# Minibinder design against RimM

The target was ribosome maturation factor RimM from Gammaproteobacteria.

Target sequence: MDALTSDWIRLGSIVGVHGVQGWIKVFSDTSPPQQILDYQPWLVGKVPTGRLLEVRASRCQGKKVQVALTGIDNRDQAEVLVGSDIFIEKSALPQLSIGEFYWHELIGLTVVNASDQILGSVASLMETGANDVLVVKGNDNSIDSRERLIPYVEERVVKRVDLTAGRLVVDWLEEF

Starting binder sequence: MKRPSRSEREEIMRALRRSLRQAERRLREALEERRRASGGGRPPTPFEVSIMAALIELMVILNEALRRLQ

Co-folded model of the target and the binder:
Amino acid sequence: MDALTSDWIRLGSIVGVHGVQGWIKVFSDTSPPQQILDYQPWLVGKVPTGRLLEVRASRCQGKKVQVALTGIDNRDQAEVLVGSDIFIEKSALPQLSIGEFYWHELIGLTVVNASDQILGSVASLMETGANDVLVVKGNDNSIDSRERLIPYVEERVVKRVDLTAGRLVVDWLEEF
Amino acid sequence: MKRPSRSEREEIMRALRRSLRQAERRLREALEERRRASGGGRPPTPFEVSIMAALIELMVILNEALRRLQ
Repeated sequence: MDALTSDWIRLGSIVGVHGVQGWIKVFSDTSPPQQILDYQPWLVGKVPTGRLLEVRASRCQGKKVQVALTGIDNRDQAEVLVGSDIFIEKSALPQLSIGEFYWHELIGLTVVNASDQILGSVASLMETGANDVLVVKGNDNSIDSRERLIPYVEERVVKRVDLTAGRLVVDWLEEF
Repeated sequence: MKRPSRSEREEIMRALRRSLRQAERRLREALEERRRASGGGRPPTPFEVSIMAALIELMVILNEALRRLQ
């Protein structure tokens, strides 16, 4: 196992406290936001020195994710955690994959079309129940700053995934 | 079979572009509505799956058609 690639992936952060019983407000990077609750334990803080904590209770209303962590029972304890990142072990992620790739392997790849235009990087994936959809966000190296929805359809749309080069090659016109 | 003229090709390309943008917009709306309705945690219903599958296939077909006309 390669220590530089880390067995950990960031899934969110603690952005506030709720009440006096130790509940925290979580900003989740998962889509949907409550999916972060499917993974335990959480490494809260910094890799590898953070605290391993388990979720004992949760509440979700729309985008709001509120959590009670084991061992965090009052506001003072919760306040110490505000600003911390939330990590999980990569081994806990195998539930989300497409083809031979896990979603976390695709996130961050540079998306290039058949005309060698950089469309952006993979920011996330969306489940539809049919083909998954890549959410591709433009950046400083891409042709524009647009966000694109590119269906993950092998052969017809996704031509090659090159994890070593960090590239995902698509047959997709820049205008879309 | 008669080949389309230059102006006919341009008209077809414009129509395909409009249709593809509409399909993408409808896909975004469907995904956003699902997220709002479920808080993002529920599996899609069979109806949602069939709509999204149709929109995805339409996007792919339109992209392929536009490539062939360029």

All structures and effects below were computed, and none was confirmed by experiment.

## 1. R17Y

Against the starting design, the first incumbent, R17Y was predicted to bind less well. In binder helix 1, R17 had formed a salt bridge with target E175 and rested against target F176. Uncharged tyrosine kept only the F176 contact. The binder shifted: its R14 took over E175, but its L20 and L27 lost hydrophobic contacts.

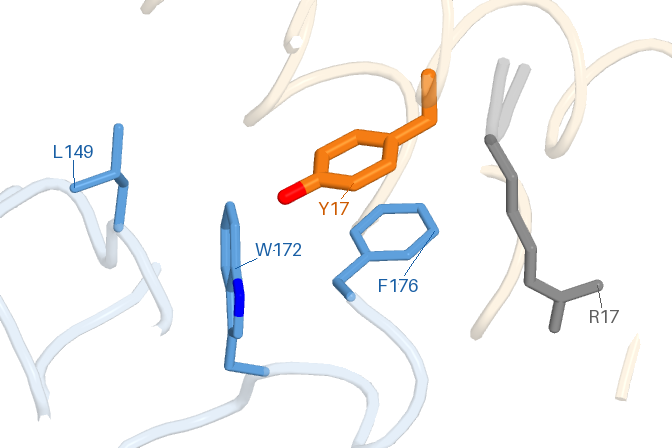
R17Y near target L149, W172 and F176, with the old binder superposed on the new pose (old side chain gray, new orange, target blue). These views use one predicted model apiece and draw its polar contacts as dashes; a bond that most other predictions lack is treated as absent in the text.

## 2. E24V, M59S, L66W

Predicted binding with E24V, M59S and L66W worsened sharply. Binder V24 reached target F176, and W66 added target E175 to leucine's contacts. However, M59 in helix 2 had lain against target P151 and W172, a nonpolar patch that small, polar serine hardly reached. Binder R17 also lost its salt bridge.

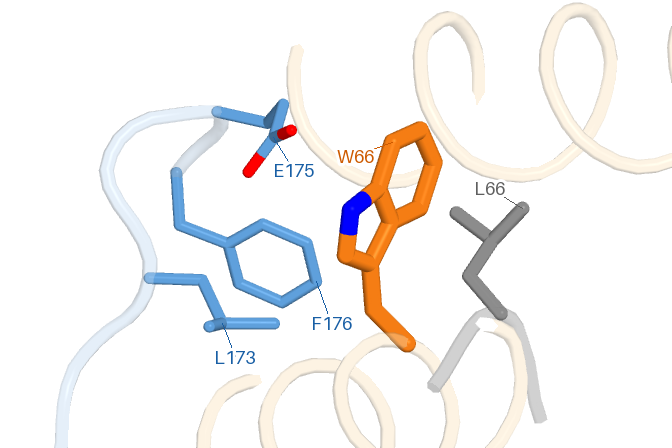
L66W beside target L173, E175 and F176, with the old binder superposed on the new pose.

## 3. E64L

The model estimated that E64L greatly diminished binding. Glutamate in binder helix 2 had paired with target R156, and with leucine no reliable complex emerged. This suggested that the charge pair was important.

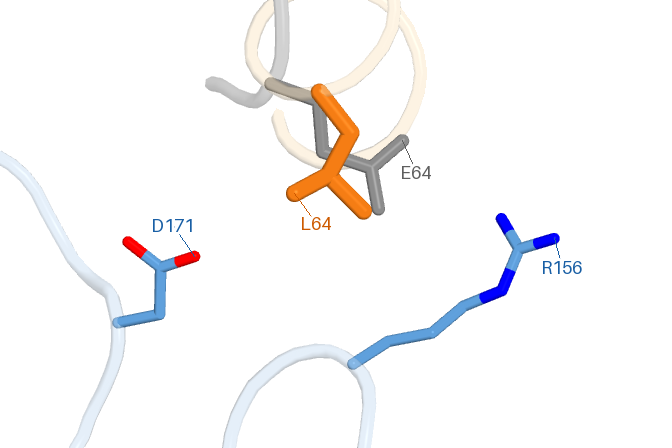
E64L with target R156 and D171.

## 4. L20V, E57Q, N63K

The L20V, E57Q, N63K variant was predicted to be far inferior to the incumbent, and its placement was uncertain. Binder L20 had touched target F176, E57 had paired with target R156, and N63 had hydrogen-bonded to the target backbone at D171 and L173. Shortening the leucine, removing the charge or losing the amide could each have contributed.

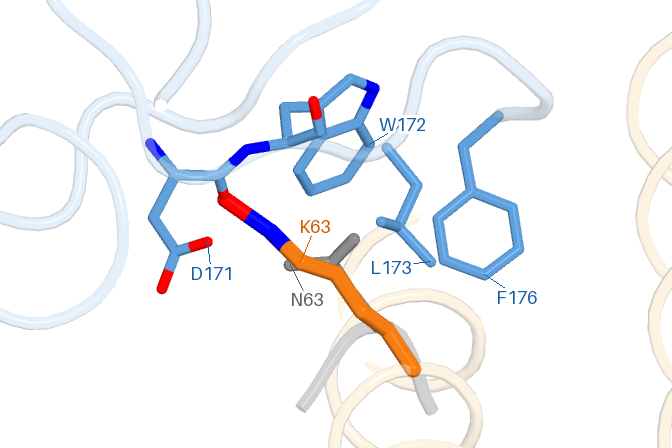
N63K with target D171, W172, L173 and F176.

## 5. M52V

Modelled binding with M52V improved, and this variant became the incumbent. Both side chains, in binder helix 2, sat against target T128, but binder R34 now gained a hydrogen bond to that residue's backbone. The compact valine may have let this target loop settle more favorably.

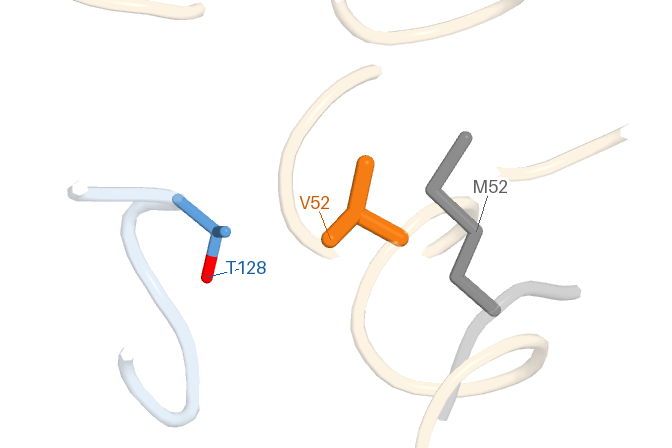
M52V beside target T128.

## 6. R21P, V49I, E64L

The model estimated that R21P, V49I and E64L severely weakened binding, leaving no dependable pose. Binder R21 had contacted target F176, and V49 had contacted target G129. Proline could have disrupted helix 1, but E64L had already been very costly alone, so little could be inferred about the other mutations.

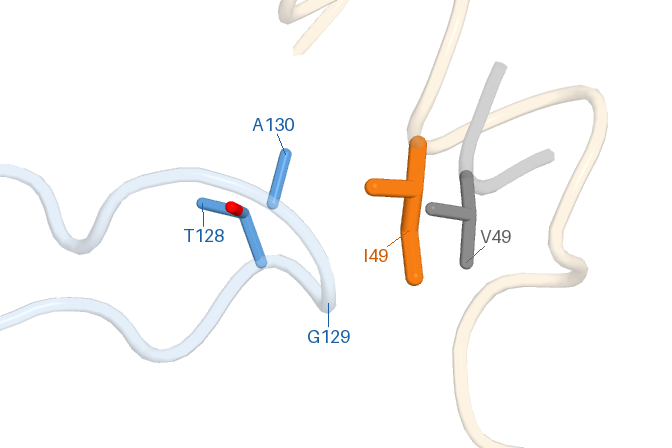
V49I near target T128, G129 and A130, with the variant superposed on the earlier pose.

## 7. R17K, L31F, E57P

Compared with the incumbent, the R17K, L31F, E57P variant had far weaker predicted binding and could not be placed reliably. Lysine kept the charge facing target E175, while phenylalanine added bulk where leucine had met target M126 and T128. Proline removed a partner of target R156 and may have distorted binder helix 2.

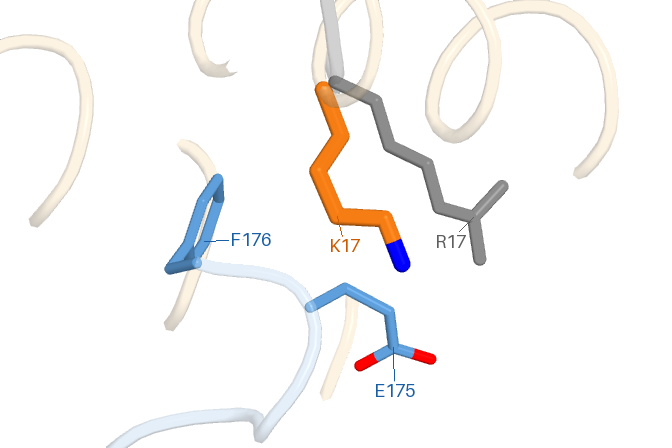
R17K with target E175 and F176.

## 8. R35I, L66K, R67K

Computed binding with R35I, L66K and R67K fell steeply. Binder I35 gained target M126, K67 kept arginine's salt bridge to target D171, and K66 traded contact with target F176 for a salt bridge to E175. Binder R17 and R21 also left F176, and R34 lost its hydrogen bond. The new contacts apparently could not offset these losses.

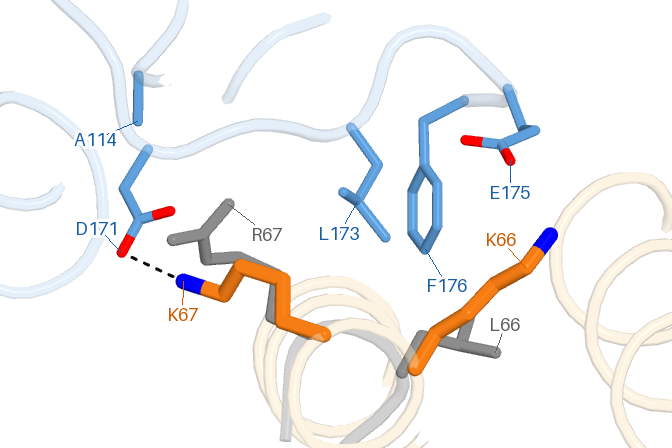
R67K and L66K near target D171, L173, E175 and F176.

## 9. R36G, M59D, Q70E

The model estimated that R36G, M59D and Q70E greatly reduced binding, with no trustworthy pose. Binder R36 had lacked a stable contact, though glycine can destabilize a helix. Aspartate put a charge where methionine had met nonpolar target P151 and W172, and glutamate at the binder's end risked repelling target E175.

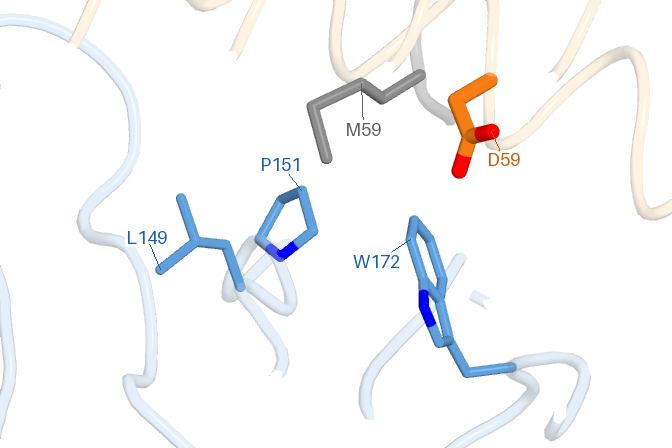
M59D near target L149, P151 and W172, with the variant superposed on the earlier pose.

## 10. R17Q

R17Q was predicted to bind far less well than the incumbent and gave no reliable complex. Neutral glutamine could not replace arginine's salt bridge to target E175. Tyrosine had cost less here, perhaps because it retained contact with target F176 while binder R14 supplied the charge.

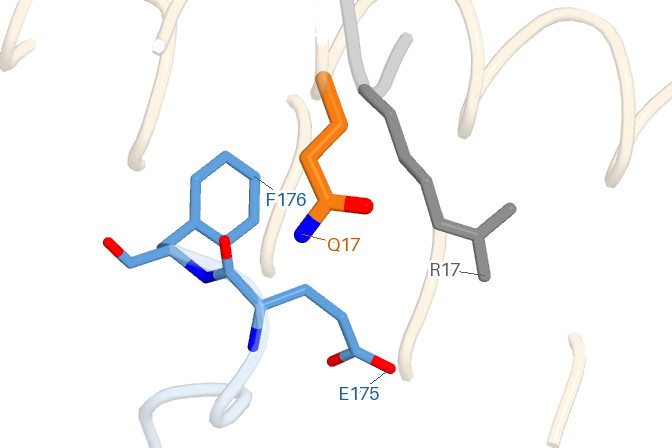
R17Q with target E175 and F176.

## 11. E32R

Predicted binding with E32R worsened. Neither side chain at this position in binder helix 1 made a lasting target contact, and binder R34 gained a hydrogen bond to the backbone of target E127. The contacts did not explain the decline.

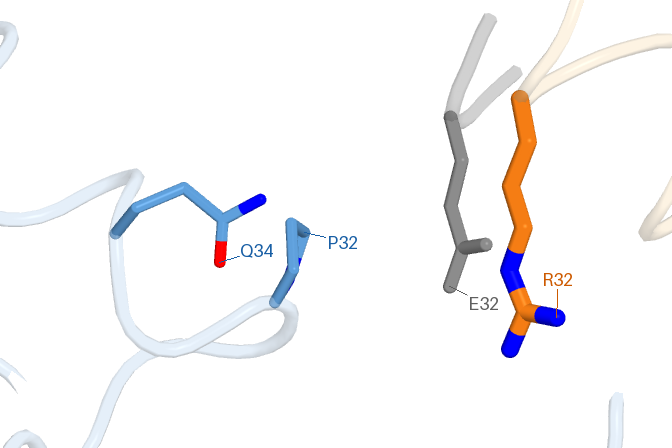
E32R with target P32 and Q34.

## 12. P44D

The model estimated that P44D left binding essentially unchanged, so the incumbent stayed. This binder loop proline had only grazed target T128, and aspartate made no persistent contact. Although binder M59 lost target P151, the peripheral position seemed tolerant.

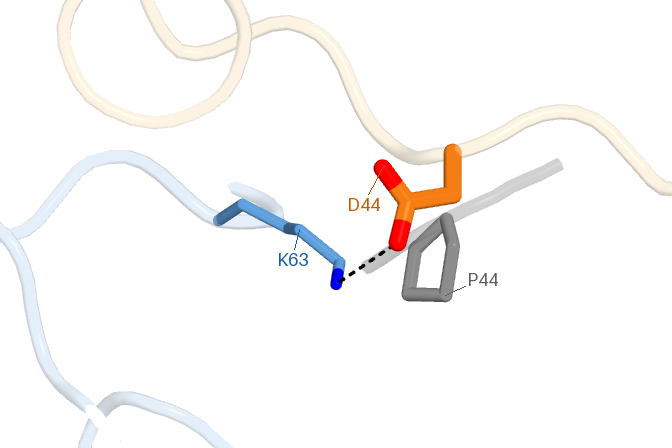
P44D and target K63, with the old binder superposed on the new pose.

## 13. I56L, M59N, V60W

The I56L, M59N, V60W variant fell far below the incumbent in predicted binding, and its pose was unresolved. These helix 2 residues had surrounded target P151, with I56 also reaching target T128, N131 and V133, and V60 reaching target R156 and V157. Altered branching, added polarity or tryptophan's bulk could each have spoiled the fit.

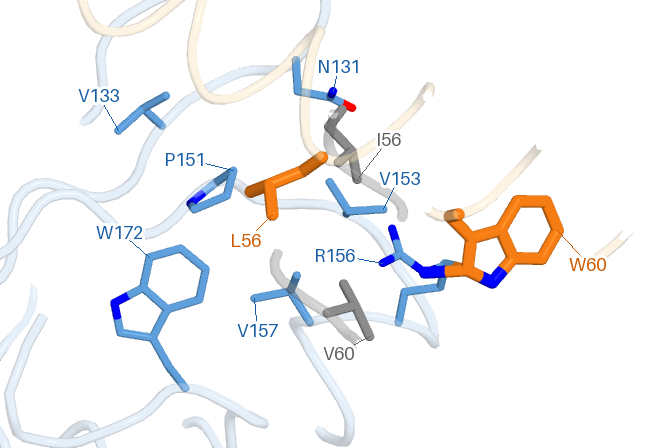
I56L and V60W among target N131, V133, P151, R156 and V157.

## 14. R34K

Modelled binding with R34K dropped heavily, and no credible pose remained. Arginine in binder helix 1 had leaned on target T128 and hydrogen-bonded to its backbone. Since lysine kept the charge, arginine's reach and hydrogen-bonding geometry probably mattered.

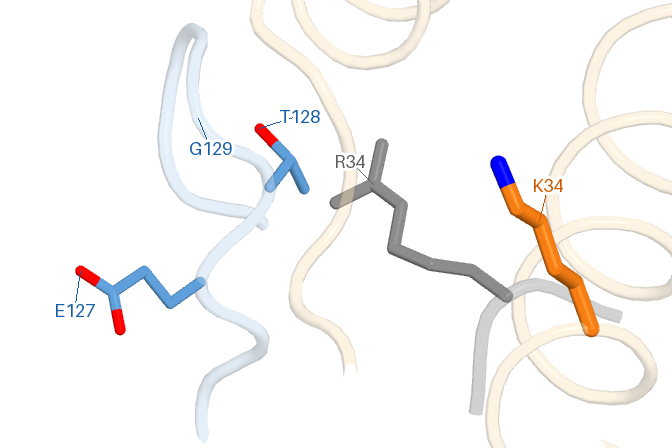
R34K near target E127, T128 and G129, with the variant superposed on the earlier pose.

## 15. E32V, R35K, I56V

The model estimated that E32V, R35K and I56V greatly diminished binding. Binder positions 32 and 35 had no regular target contact before or after. The shorter V56 kept target P151 but lost T128, N131 and V133, and binder L31 also left T128. Looser packing was a plausible cause, though I56V was not tested alone.

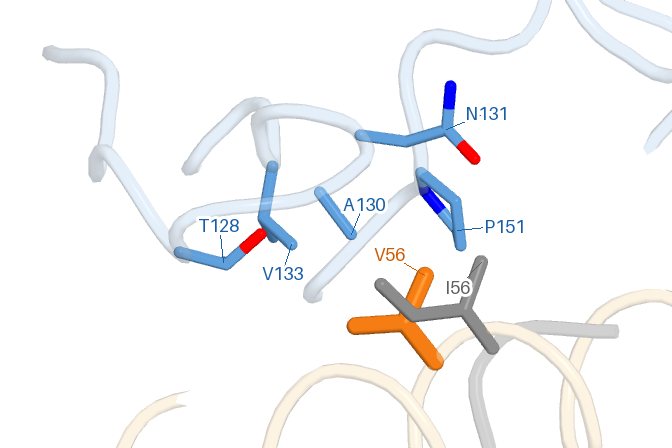
I56V with target T128, N131, V133 and P151.

## 16. L27R, E32F, A53E

Set against the incumbent, the L27R, E32F, A53E variant was predicted to be much weaker. Binder L27 had brushed nonpolar target V133 and L149; arginine instead touched target T128 and hydrogen-bonded to the E127 backbone. Binder E53 pressed on target A130, while F32 made no stable contact. The pose shifted, bringing binder R6 and R9 to target E174 and E175, respectively, but costing R17 its salt bridge and both R17 and L20 their hold on target F176.

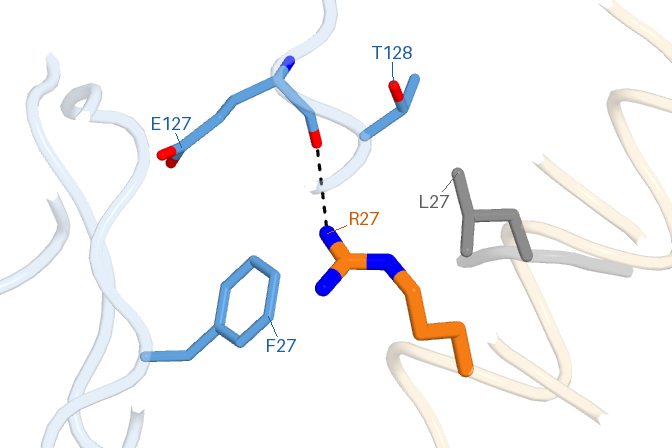
L27R near target E127 and T128, with the old binder superposed on the new pose.

## 17. L20F, R35Q, Q70R

Predicted binding with L20F, R35Q and Q70R improved, making this variant the incumbent. In helix 1, the larger F20 contacted target W172 as well as F176, while position 35 still lacked a stable contact. Binder Q70 had only skimmed the target, whereas arginine lay against target L173 and formed salt bridges with E174 and E175. Aromatic packing and complementary charge probably outweighed lost contacts, including those of binder R17 and R21 with F176, but no mutation's share was isolated.

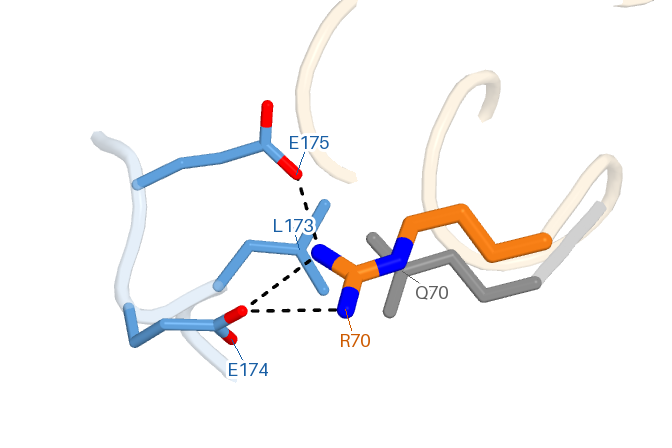
Q70R with target L173, E174 and E175.

## Final design

The best design carried L20F, R35Q, M52V and Q70R. It had a confidently modelled interface and was predicted to bind far better than the starting design.

Final binder sequence: MKRPSRSEREEIMRALRRSFRQAERRLREALEERQRASGGGRPPTPFEVSIVAALIELMVILNEALRRLR

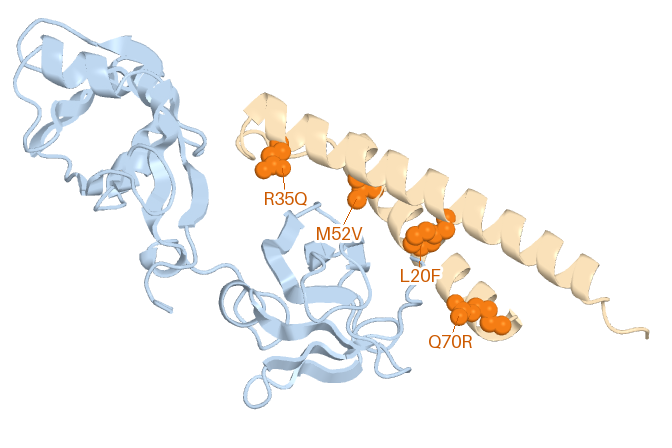
The final complex, with the target pale blue, the binder pale orange and side chains differing from the start as orange spheres.

## What the predictions favored

The predictions favored a hydrophobic center: binder I56, M59 and V60 over the target surface around P151 and W172, with F20 and L66 against target F176. Binder L27 covered target L149, while L31, V49 and a compact V52 met the target's M126 to G129 stretch.

Around this center, they favored complementary charges: binder E57 and E64 for target R156, R28 for target E147, and R17, R67 and R70 for the acidic target residues D171, E174 and E175. Binder R34 and N63 supplied hydrogen bonds to the target backbone.

The clearest changes to avoid were neutralizing binder R17 or E64 and replacing R34 with lysine. Polar residues at binder position 59, a smaller side chain at 56 and prolines within the helices also appeared unfavorable, though only in combination with other mutations.